# Designing a nanobody against an ASCH domain-containing protein

A lone histidine stood out in the site examined here, in a loop just beyond a proline-bearing strand of the target, an ASCH domain-containing protein. An acidic loop and a short stretch of helix lay nearby. All structures and binding outcomes below were predicted by computer, and none was measured.

Target sequence: MTDHQSLPRAEFGFPGPLRDRLVAAVLSGAKTTTTSLAVGYRVAGEPLPQVGGRSVLVDSAERPLAVLETVEVRVLPLGHVELAHAVDEGEGHATLAAWRADHEAFWHSPELRASLGDPEFTVDDGTEVVTERFRVERRL

Starting nanobody: EVQLVESGGGVVQPGGSLRLSCVASRITVSSVNMAWYRQTPGNQRDWLATILTNGNTYYADSVKGRFTVSRDNAKNTVYLQMNSLRPEDTALYYCRDLFRGYWGQGTLVTVSS

Backbone model:
């Protein structure tokens, strides 16, 4: 068994065009950060990411592509996410407003709301988010 | 079931101070992140302040420097100290358990000259 087969999966977005773009951004080096909802970890029964934690980046077909290492983790209100972090998410946003609008569309999507078990889920500036910085440890 | 009971609201003149309390039951306030929000009629609730389990605090720009969130673990209570109050601070104030998303009933603050 190779060591990556026992690692948790790093799944950006849902399978499809968004995941494909995010995966490409990670592999190109444009994406080195991500933002997730703290409530998502609680609903899934999963621990928060930890510095030094490793995960396997997977594509939309669930094929392993790289091992990622988490180098920074913060829990903070959504309203305190900084532009430098948003830029490093690698989605081409030049402003927090653009970054926020895209993330709200994702977090308010029917698929995300269903995964949280809350069809009325909404975010505000006090919403707890988990920010991570990571690096590609190795390609598979 | 979690219950959050806010108190300490009232009528105060501009420039005045109030301390709001949020007494919790069936949760330990030091074990979850807690927040304060406020709401004016016809508007969404606005986030004001958060206190994390590790003690770190965060504030909305509109209240930073004037409001302070804190907690007293022995009394299972979260506080919002409000200084330099302005008429636009008039609102119904809520505390919130950020782990399960429960809200309190609210306490009314009226700032009028």
């Amino acid at each position: 068994m190779t060591d990556h087969q026992s690692l948790p999966r790093a799944e950006f977005g849902f399978p499809g065009p968004l995941r494909d773009r995010l995966v490409a951004a990670v592999l190109s080096g444009a994406k080195t950060t991500t933002t997730s909802l703290a409530v998502g970890y609680r609903v899934a029964g999963e621990p928060l990411p930890q510095v030094g934690g490793r995960s396997v980046l997977v594509d939309s077909a669930e094929r392993p592509l790289a091992v990622l290492e988490t180098v920074e983790v913060r829990v903070l209100p959504l309203g305190h996410v900084e532009l430098a972090h948003a830029v490093d998410e690698g989605e081409g946003h030049a402003t927090l407003a653009a970054w926020r609008a895209d993330h709200e569309a994702f977090w308010h999507s029917p698929e995300l709301r269903a995964s949280l078990g809350d069809p009325e889920f909404t975010v505000d500036d006090g919403t707890e988010v988990v920010t991570e910085r990571f690096r590609v440890e190795r390609r598979l | 079931e979690v219950q959050l009971v806010e108190s300490g609201g009232g009528v105060v003149q501009p420039g005045g101070s109030l301390r709001l309390s949020c007494v919790a039951s069936r949760i330990t306030v030091s074990s979850v992140n807690m927040a304060w929000y406020r709401q004016t009629p016809g508007n969404q609730r606005d986030w004001l302040a958060t206190i994390l389990t590790n003690g770190n605090t965060y504030y909305a720009d509109s209240v930073k420097g004037r409001f302070t969130v804190s907690r007293d673990n022995a009394k299972n209570t979260v506080y919002l100290q409000m200084n330099s109050l302005r008429p636009e601070d008039t609102a119904l104030y809520y505390c919130r358990d950020l782990f399960r998303g429960y809200w309190g009933q609210g306490t009314l603050v009226t700032v009028s000259s």

Residues were numbered sequentially along each chain, not by an antibody scheme. Each variant was built on, and compared with, the best design so far, called the template. All replacements were in the binder's three binding loops, CDR1, CDR2 and CDR3.

## CDR3 and the target's helix

The first variant combined S31I in CDR1 with R96G and R100N in CDR3. The starting nanobody could not be placed reliably on the target, so the old residues had no assignable contacts. Predicted affinity increased greatly, and the variant became the template. Asn100 grazed target Arg42, while Ile31 and Gly96 found no lasting partner. Removing the arginines may have eased repulsion near Arg42, but no single replacement could be credited.

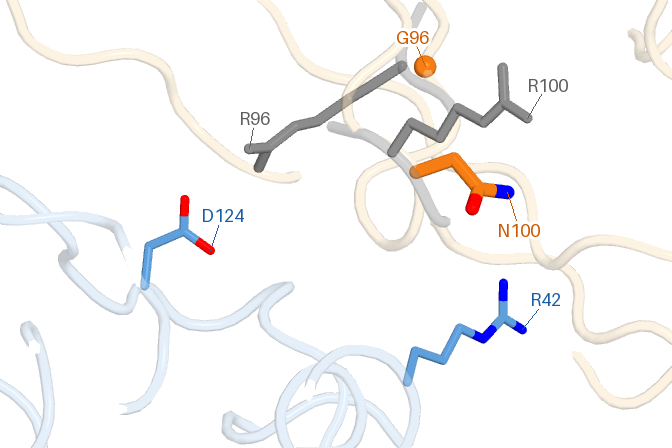
R100N and R96G with target Arg42 and Asp124; in the close-ups, old side chains are gray, new ones orange and target residues blue. Only one of the repeated predictions is pictured each time, with dashes for its possible hydrogen bonds; the text counts only contacts that most of the models share.

Y59L in CDR2 came with F99W in CDR3. Tyr59 had formed a backbone hydrogen bond to target His80, and Phe99 had rested against Ala38, Val39 and Arg42 of the helix. Computed binding went down sharply. Leu59 kept the backbone bond. Trp99 lay against Ala38 and Arg42, with a backbone hydrogen bond to the latter, but lost Val39. The larger ring may have fitted the helix less well, though Leu59 could also have contributed.

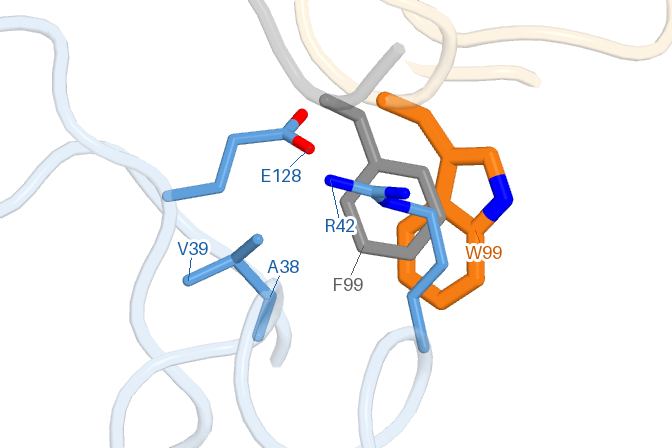
F99W with target Ala38, Val39, Arg42 and Glu128.

## CDR2 and the proline strand

T50W and L52M altered binder Thr50, which had leaned on target Pro77, and Leu52, which had brushed Val75. The calculation strongly disfavored the pair, and no dependable pose remained. Tryptophan is far bulkier than threonine, so crowding against the proline was plausible, although the methionine's share was unknown.

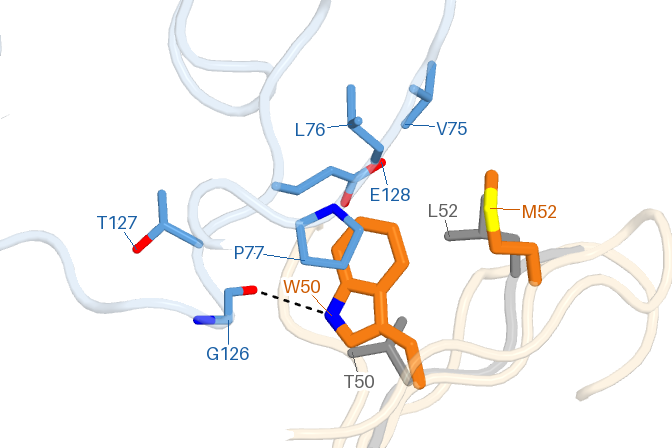
T50W and L52M with target Val75 to Pro77 and Gly126 to Glu128.

T50I revisited the Pro77 contact, together with N100Y at the fringe of target Arg42. Predicted affinity decreased steeply, and the binder's placement again became uncertain. Isoleucine is branched like threonine but is larger and lacks the hydroxyl. Position 50 may therefore have needed a small or polar side chain, but the bulky Tyr100 was another possible cause.

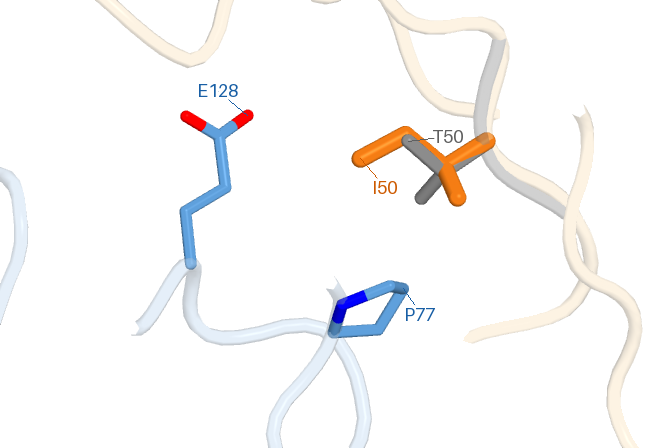
T50I with target Pro77 and Glu128, the variant laid onto the template's pose.

Y58F and Y59I changed neighboring tyrosines. Tyr58 had covered target Leu76, Pro77 and His80, while Tyr59 had bonded to His80 through the backbone. Computed binding went down. Both sets of contacts survived, and binder Arg45 even gained a salt bridge to target Asp124, so the contacts did not explain the decline. The lost hydroxyl at 58 or the lost ring at 59 might have mattered.

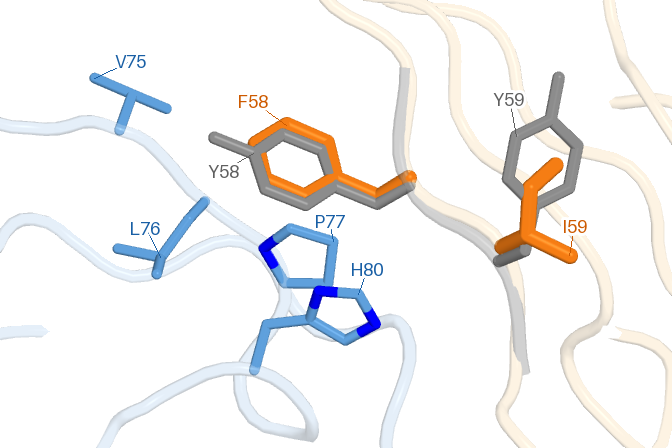
Y58F and Y59I with target Val75, Leu76, Pro77 and His80.

## The outer part of CDR1

T28D placed a negative charge where binder Thr28 had made no persistent contact with the target. The calculation favored it, and it was carried into the template. Asp28 stayed clear of the target too, so any benefit was presumably indirect, perhaps through loop shape or overall charge.

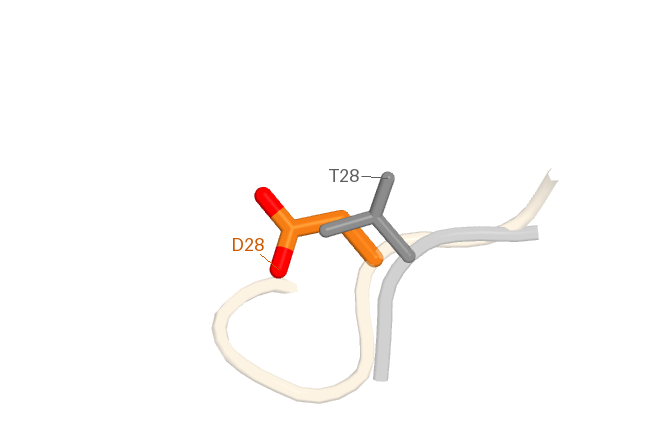
T28D, with no target residue close enough to be drawn.

## CDR3 and the acidic loop

L98N changed a leucine that had lightly touched target Val39, Gly126, Thr127 and Glu128. Predicted affinity decreased greatly, and the variant had no trustworthy pose. Since this replacement came alone, it showed that a residue with faint contacts could still matter. Leucine probably filled space between the target's helix and loop, or supported CDR3, in a way that polar asparagine could not.

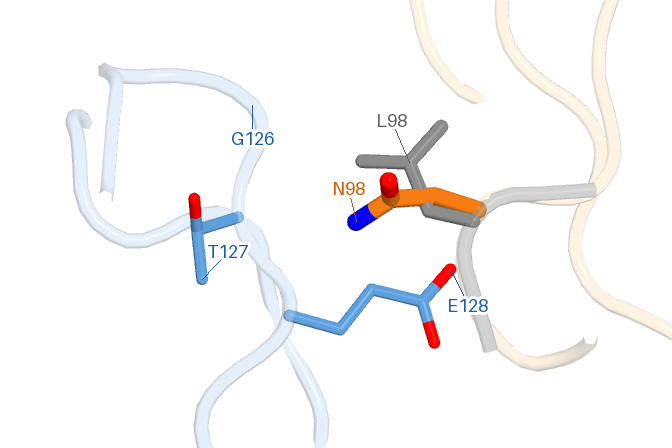
L98N with target Gly126, Thr127 and Glu128, the variant laid onto the template's pose.

L98R put a positive charge at that same lightly engaged position. It was heavily disfavored by the calculation. Arg98 formed a salt bridge to target Asp124 and both hydrogen-bonded to and lay against Thr127, but the binder shifted on the target. The attractive new contacts apparently did not compensate for losing the arrangement that leucine had supported.

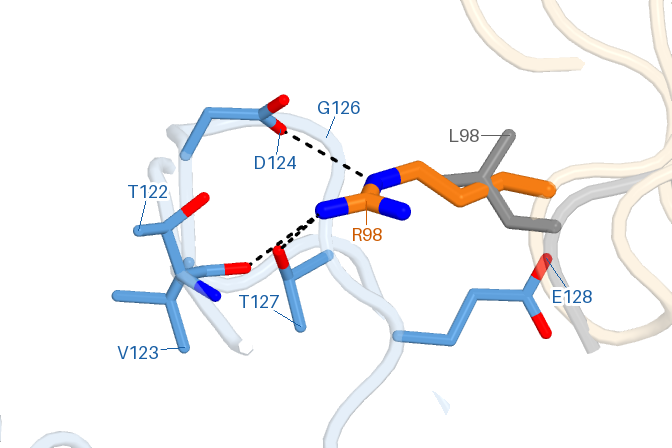
L98R with target Thr122 to Asp124 and Gly126 to Glu128.

## The outer part of CDR2

T53V exchanged a hydroxyl for a methyl group at a binder position with no stable target contact. Computed binding was essentially unchanged, and the template kept threonine. Val53 also stayed away from the target, consistent with a tolerant position receiving a side chain of similar shape.

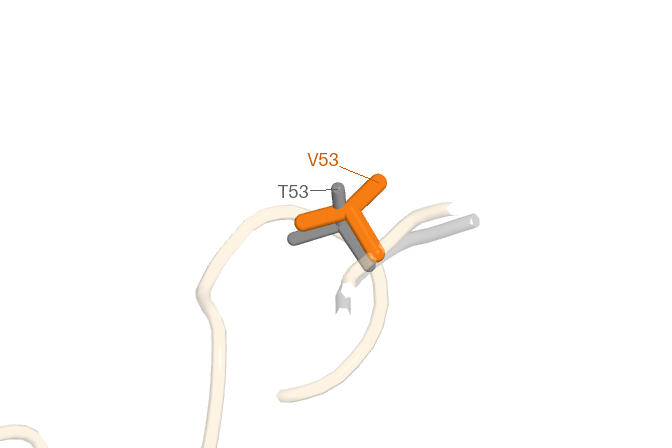
T53V, with no target residue close enough to be drawn.

N56D and T57L replaced two more binder residues that had lacked regular target partners. Predicted affinity increased, and both joined the template. Neither new residue engaged the target, leaving the gain unexplained by contacts. They might have steadied the loop leading into Tyr58, but their effects were not separated.

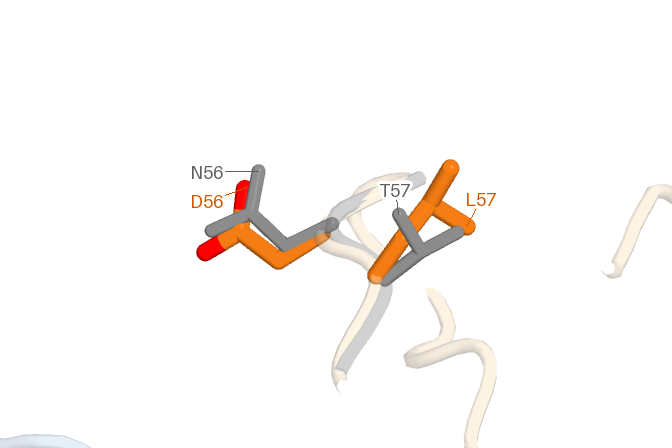
N56D and T57L, with no target residue close enough to be drawn.

## Around His80 and Glu128

L52I, Y58N and L98H came together. Leu52 had skimmed target Val75, Tyr58 had lain over Leu76, Pro77 and His80, and Leu98 had just reached Val39 and Gly126 to Glu128. Computed binding went down a long way, with no reliable placement. Losing both the ring at 58 and the leucine at 98 offered a likely explanation, though the blame could not be divided.

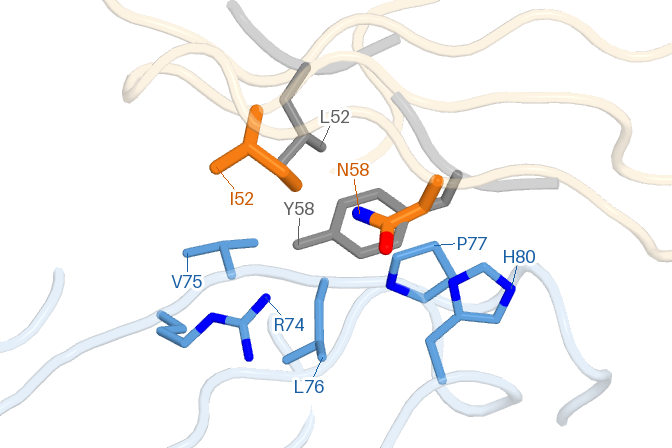
Y58N and L52I with target Arg74 to Pro77 and His80.

Another variant carried N33H, L52K and F99I. In CDR1, Asn33 had nestled against target Glu128 and hydrogen-bonded to it. Leu52 had bordered Val75, and Phe99 had covered Ala38, Val39 and Arg42, with a backbone hydrogen bond to Arg42. The calculation strongly disfavored this combination and gave no convincing pose. A larger residue beside Glu128, a charge beside Val75 or the missing ring at the helix could each have been responsible.

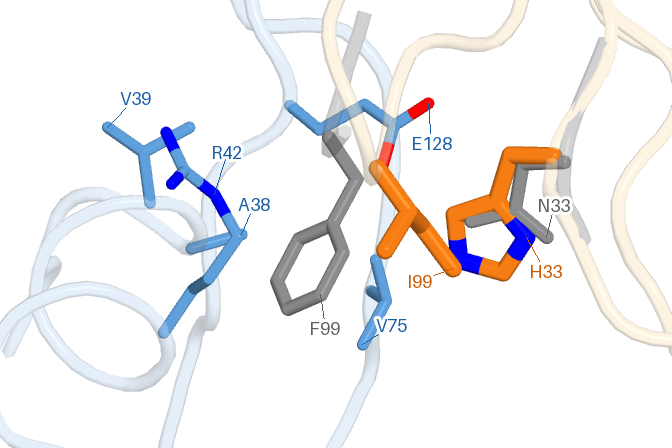
F99I and N33H with target Ala38, Val39, Arg42, Val75 and Glu128, the variant laid onto the template's pose.

Y58I and Y59L removed the rings from Tyr58, which had spanned target Leu76, Pro77 and His80, and from Tyr59, the backbone partner of His80. Predicted affinity decreased sharply. Ile58 retained Pro77 and His80 but lost Leu76, and Leu59 had no lasting contact.

The effects spread further. Binder Tyr37 no longer rested on target Asp124, Trp47 left His80, and Phe99 traded Val39 for target Leu48. Binder Asn33 gained a hydrogen bond to the Val75 backbone, and Leu98 settled against Glu128. This rearrangement suggested that one or both tyrosines helped seat the whole binder.

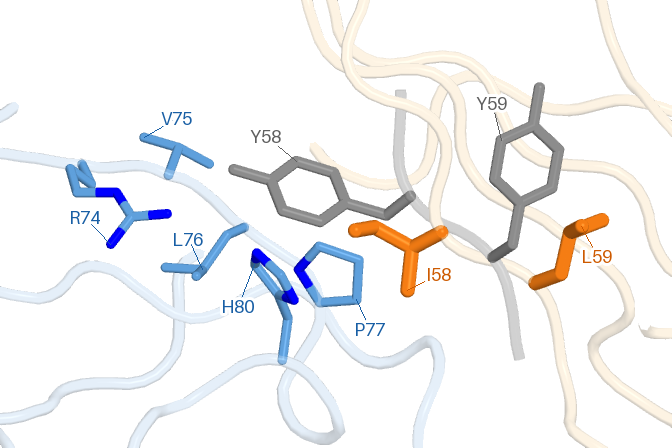
Y58I and Y59L with target Arg74 to Pro77 and His80.

N33D, made alone, altered the asparagine that had touched and hydrogen-bonded to target Glu128. Computed binding went down steeply, and the pose became unreliable. Aspartate is nearly the same shape as asparagine, so chemistry was the likely cause: it removed a side-chain hydrogen-bond donor and set a negative charge beside the glutamate.

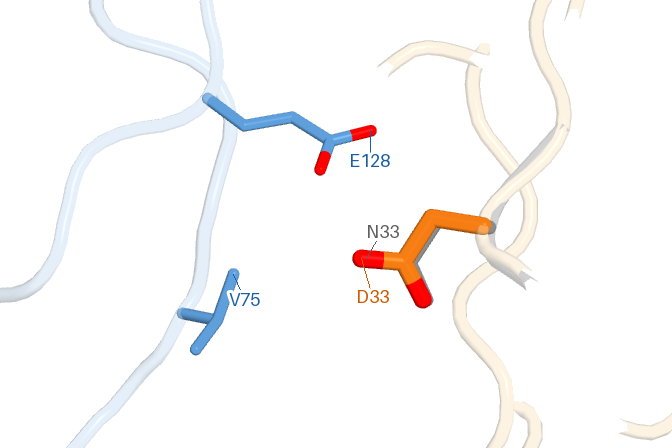
N33D with target Val75 and Glu128, the variant laid onto the template's pose.

Y59F removed only the hydroxyl of Tyr59, whose link to target His80 ran through the backbone. Predicted affinity held about level, and tyrosine stayed in the template. Phe59 preserved the bond, so the hydroxyl appeared dispensable. Whether the ring was needed remained open, because leucine and isoleucine had appeared here only alongside other replacements.

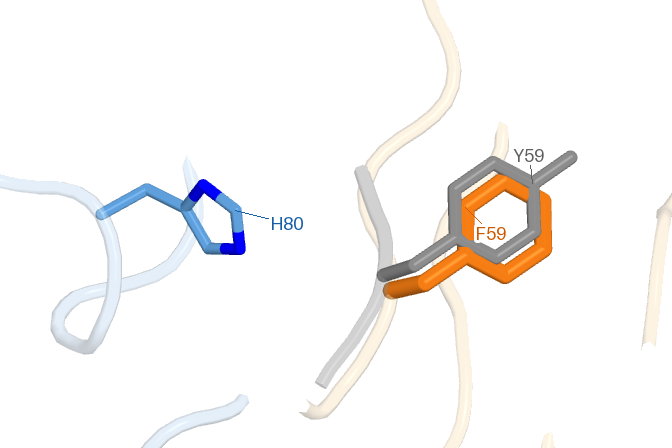
Y59F with target His80.

N33P and Y58H changed the binder's hydrogen-bonding partner for Glu128 and the ring lying over Leu76, Pro77 and His80. The pair was strongly disfavored by the calculation. Pro33 still touched Glu128 but could not donate a hydrogen bond. His58 kept Pro77 and His80 and gained a hydrogen bond to His80, yet lost Leu76, while Phe99 lost Val39. The new bond apparently failed to offset these losses.

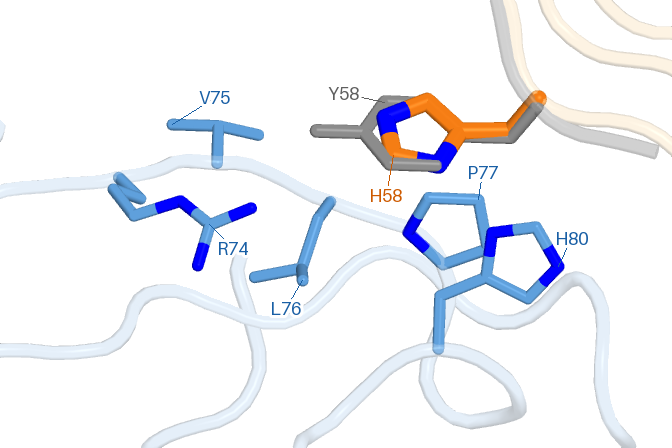
Y58H with target Arg74 to Pro77 and His80.

## What the target wanted

The best design carried T28D, S31I, N56D, T57L, R96G and R100N. Its predicted binding far exceeded that of the starting nanobody, and its interface was modelled with confidence.

Final nanobody: EVQLVESGGGVVQPGGSLRLSCVASRIDVSIVNMAWYRQTPGNQRDWLATILTNGDLYYADSVKGRFTVSRDNAKNTVYLQMNSLRPEDTALYYCGDLFNGYWGQGTLVTVSS

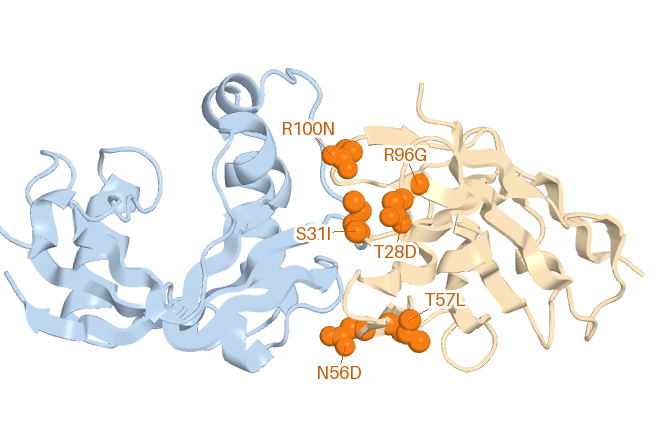
The final complex, with the target pale blue, the binder pale orange and side chains that differ from the start as orange spheres.

The predictions favored an interface carried by residues present from the start. Binder Asn33 supplied a neutral hydrogen-bond donor to target Glu128, small Thr50 met Pro77, Tyr58 spread a broad ring over Leu76, Pro77 and His80, and Phe99 fitted Ala38, Val39 and Arg42. Position 59 bonded to His80 through the backbone and accepted tyrosine or phenylalanine, while position 98 favored leucine over the polar alternatives tried.

The binder's framework also contributed, though it was never varied. Tyr37 packed against and hydrogen-bonded to target Asp124, Arg45 formed a salt bridge with that aspartate, and Trp47 lay against Pro77, His80, Asp125 and Gly126.

The predictions argued most directly against a negative charge at 33 and a polar or positive side chain at 98. Combined replacements suggested, less firmly, avoiding extra bulk at 50 and departures from Leu52, Tyr58 or Phe99. They favored preserving this core and making changes at its margins, where all the retained replacements lay.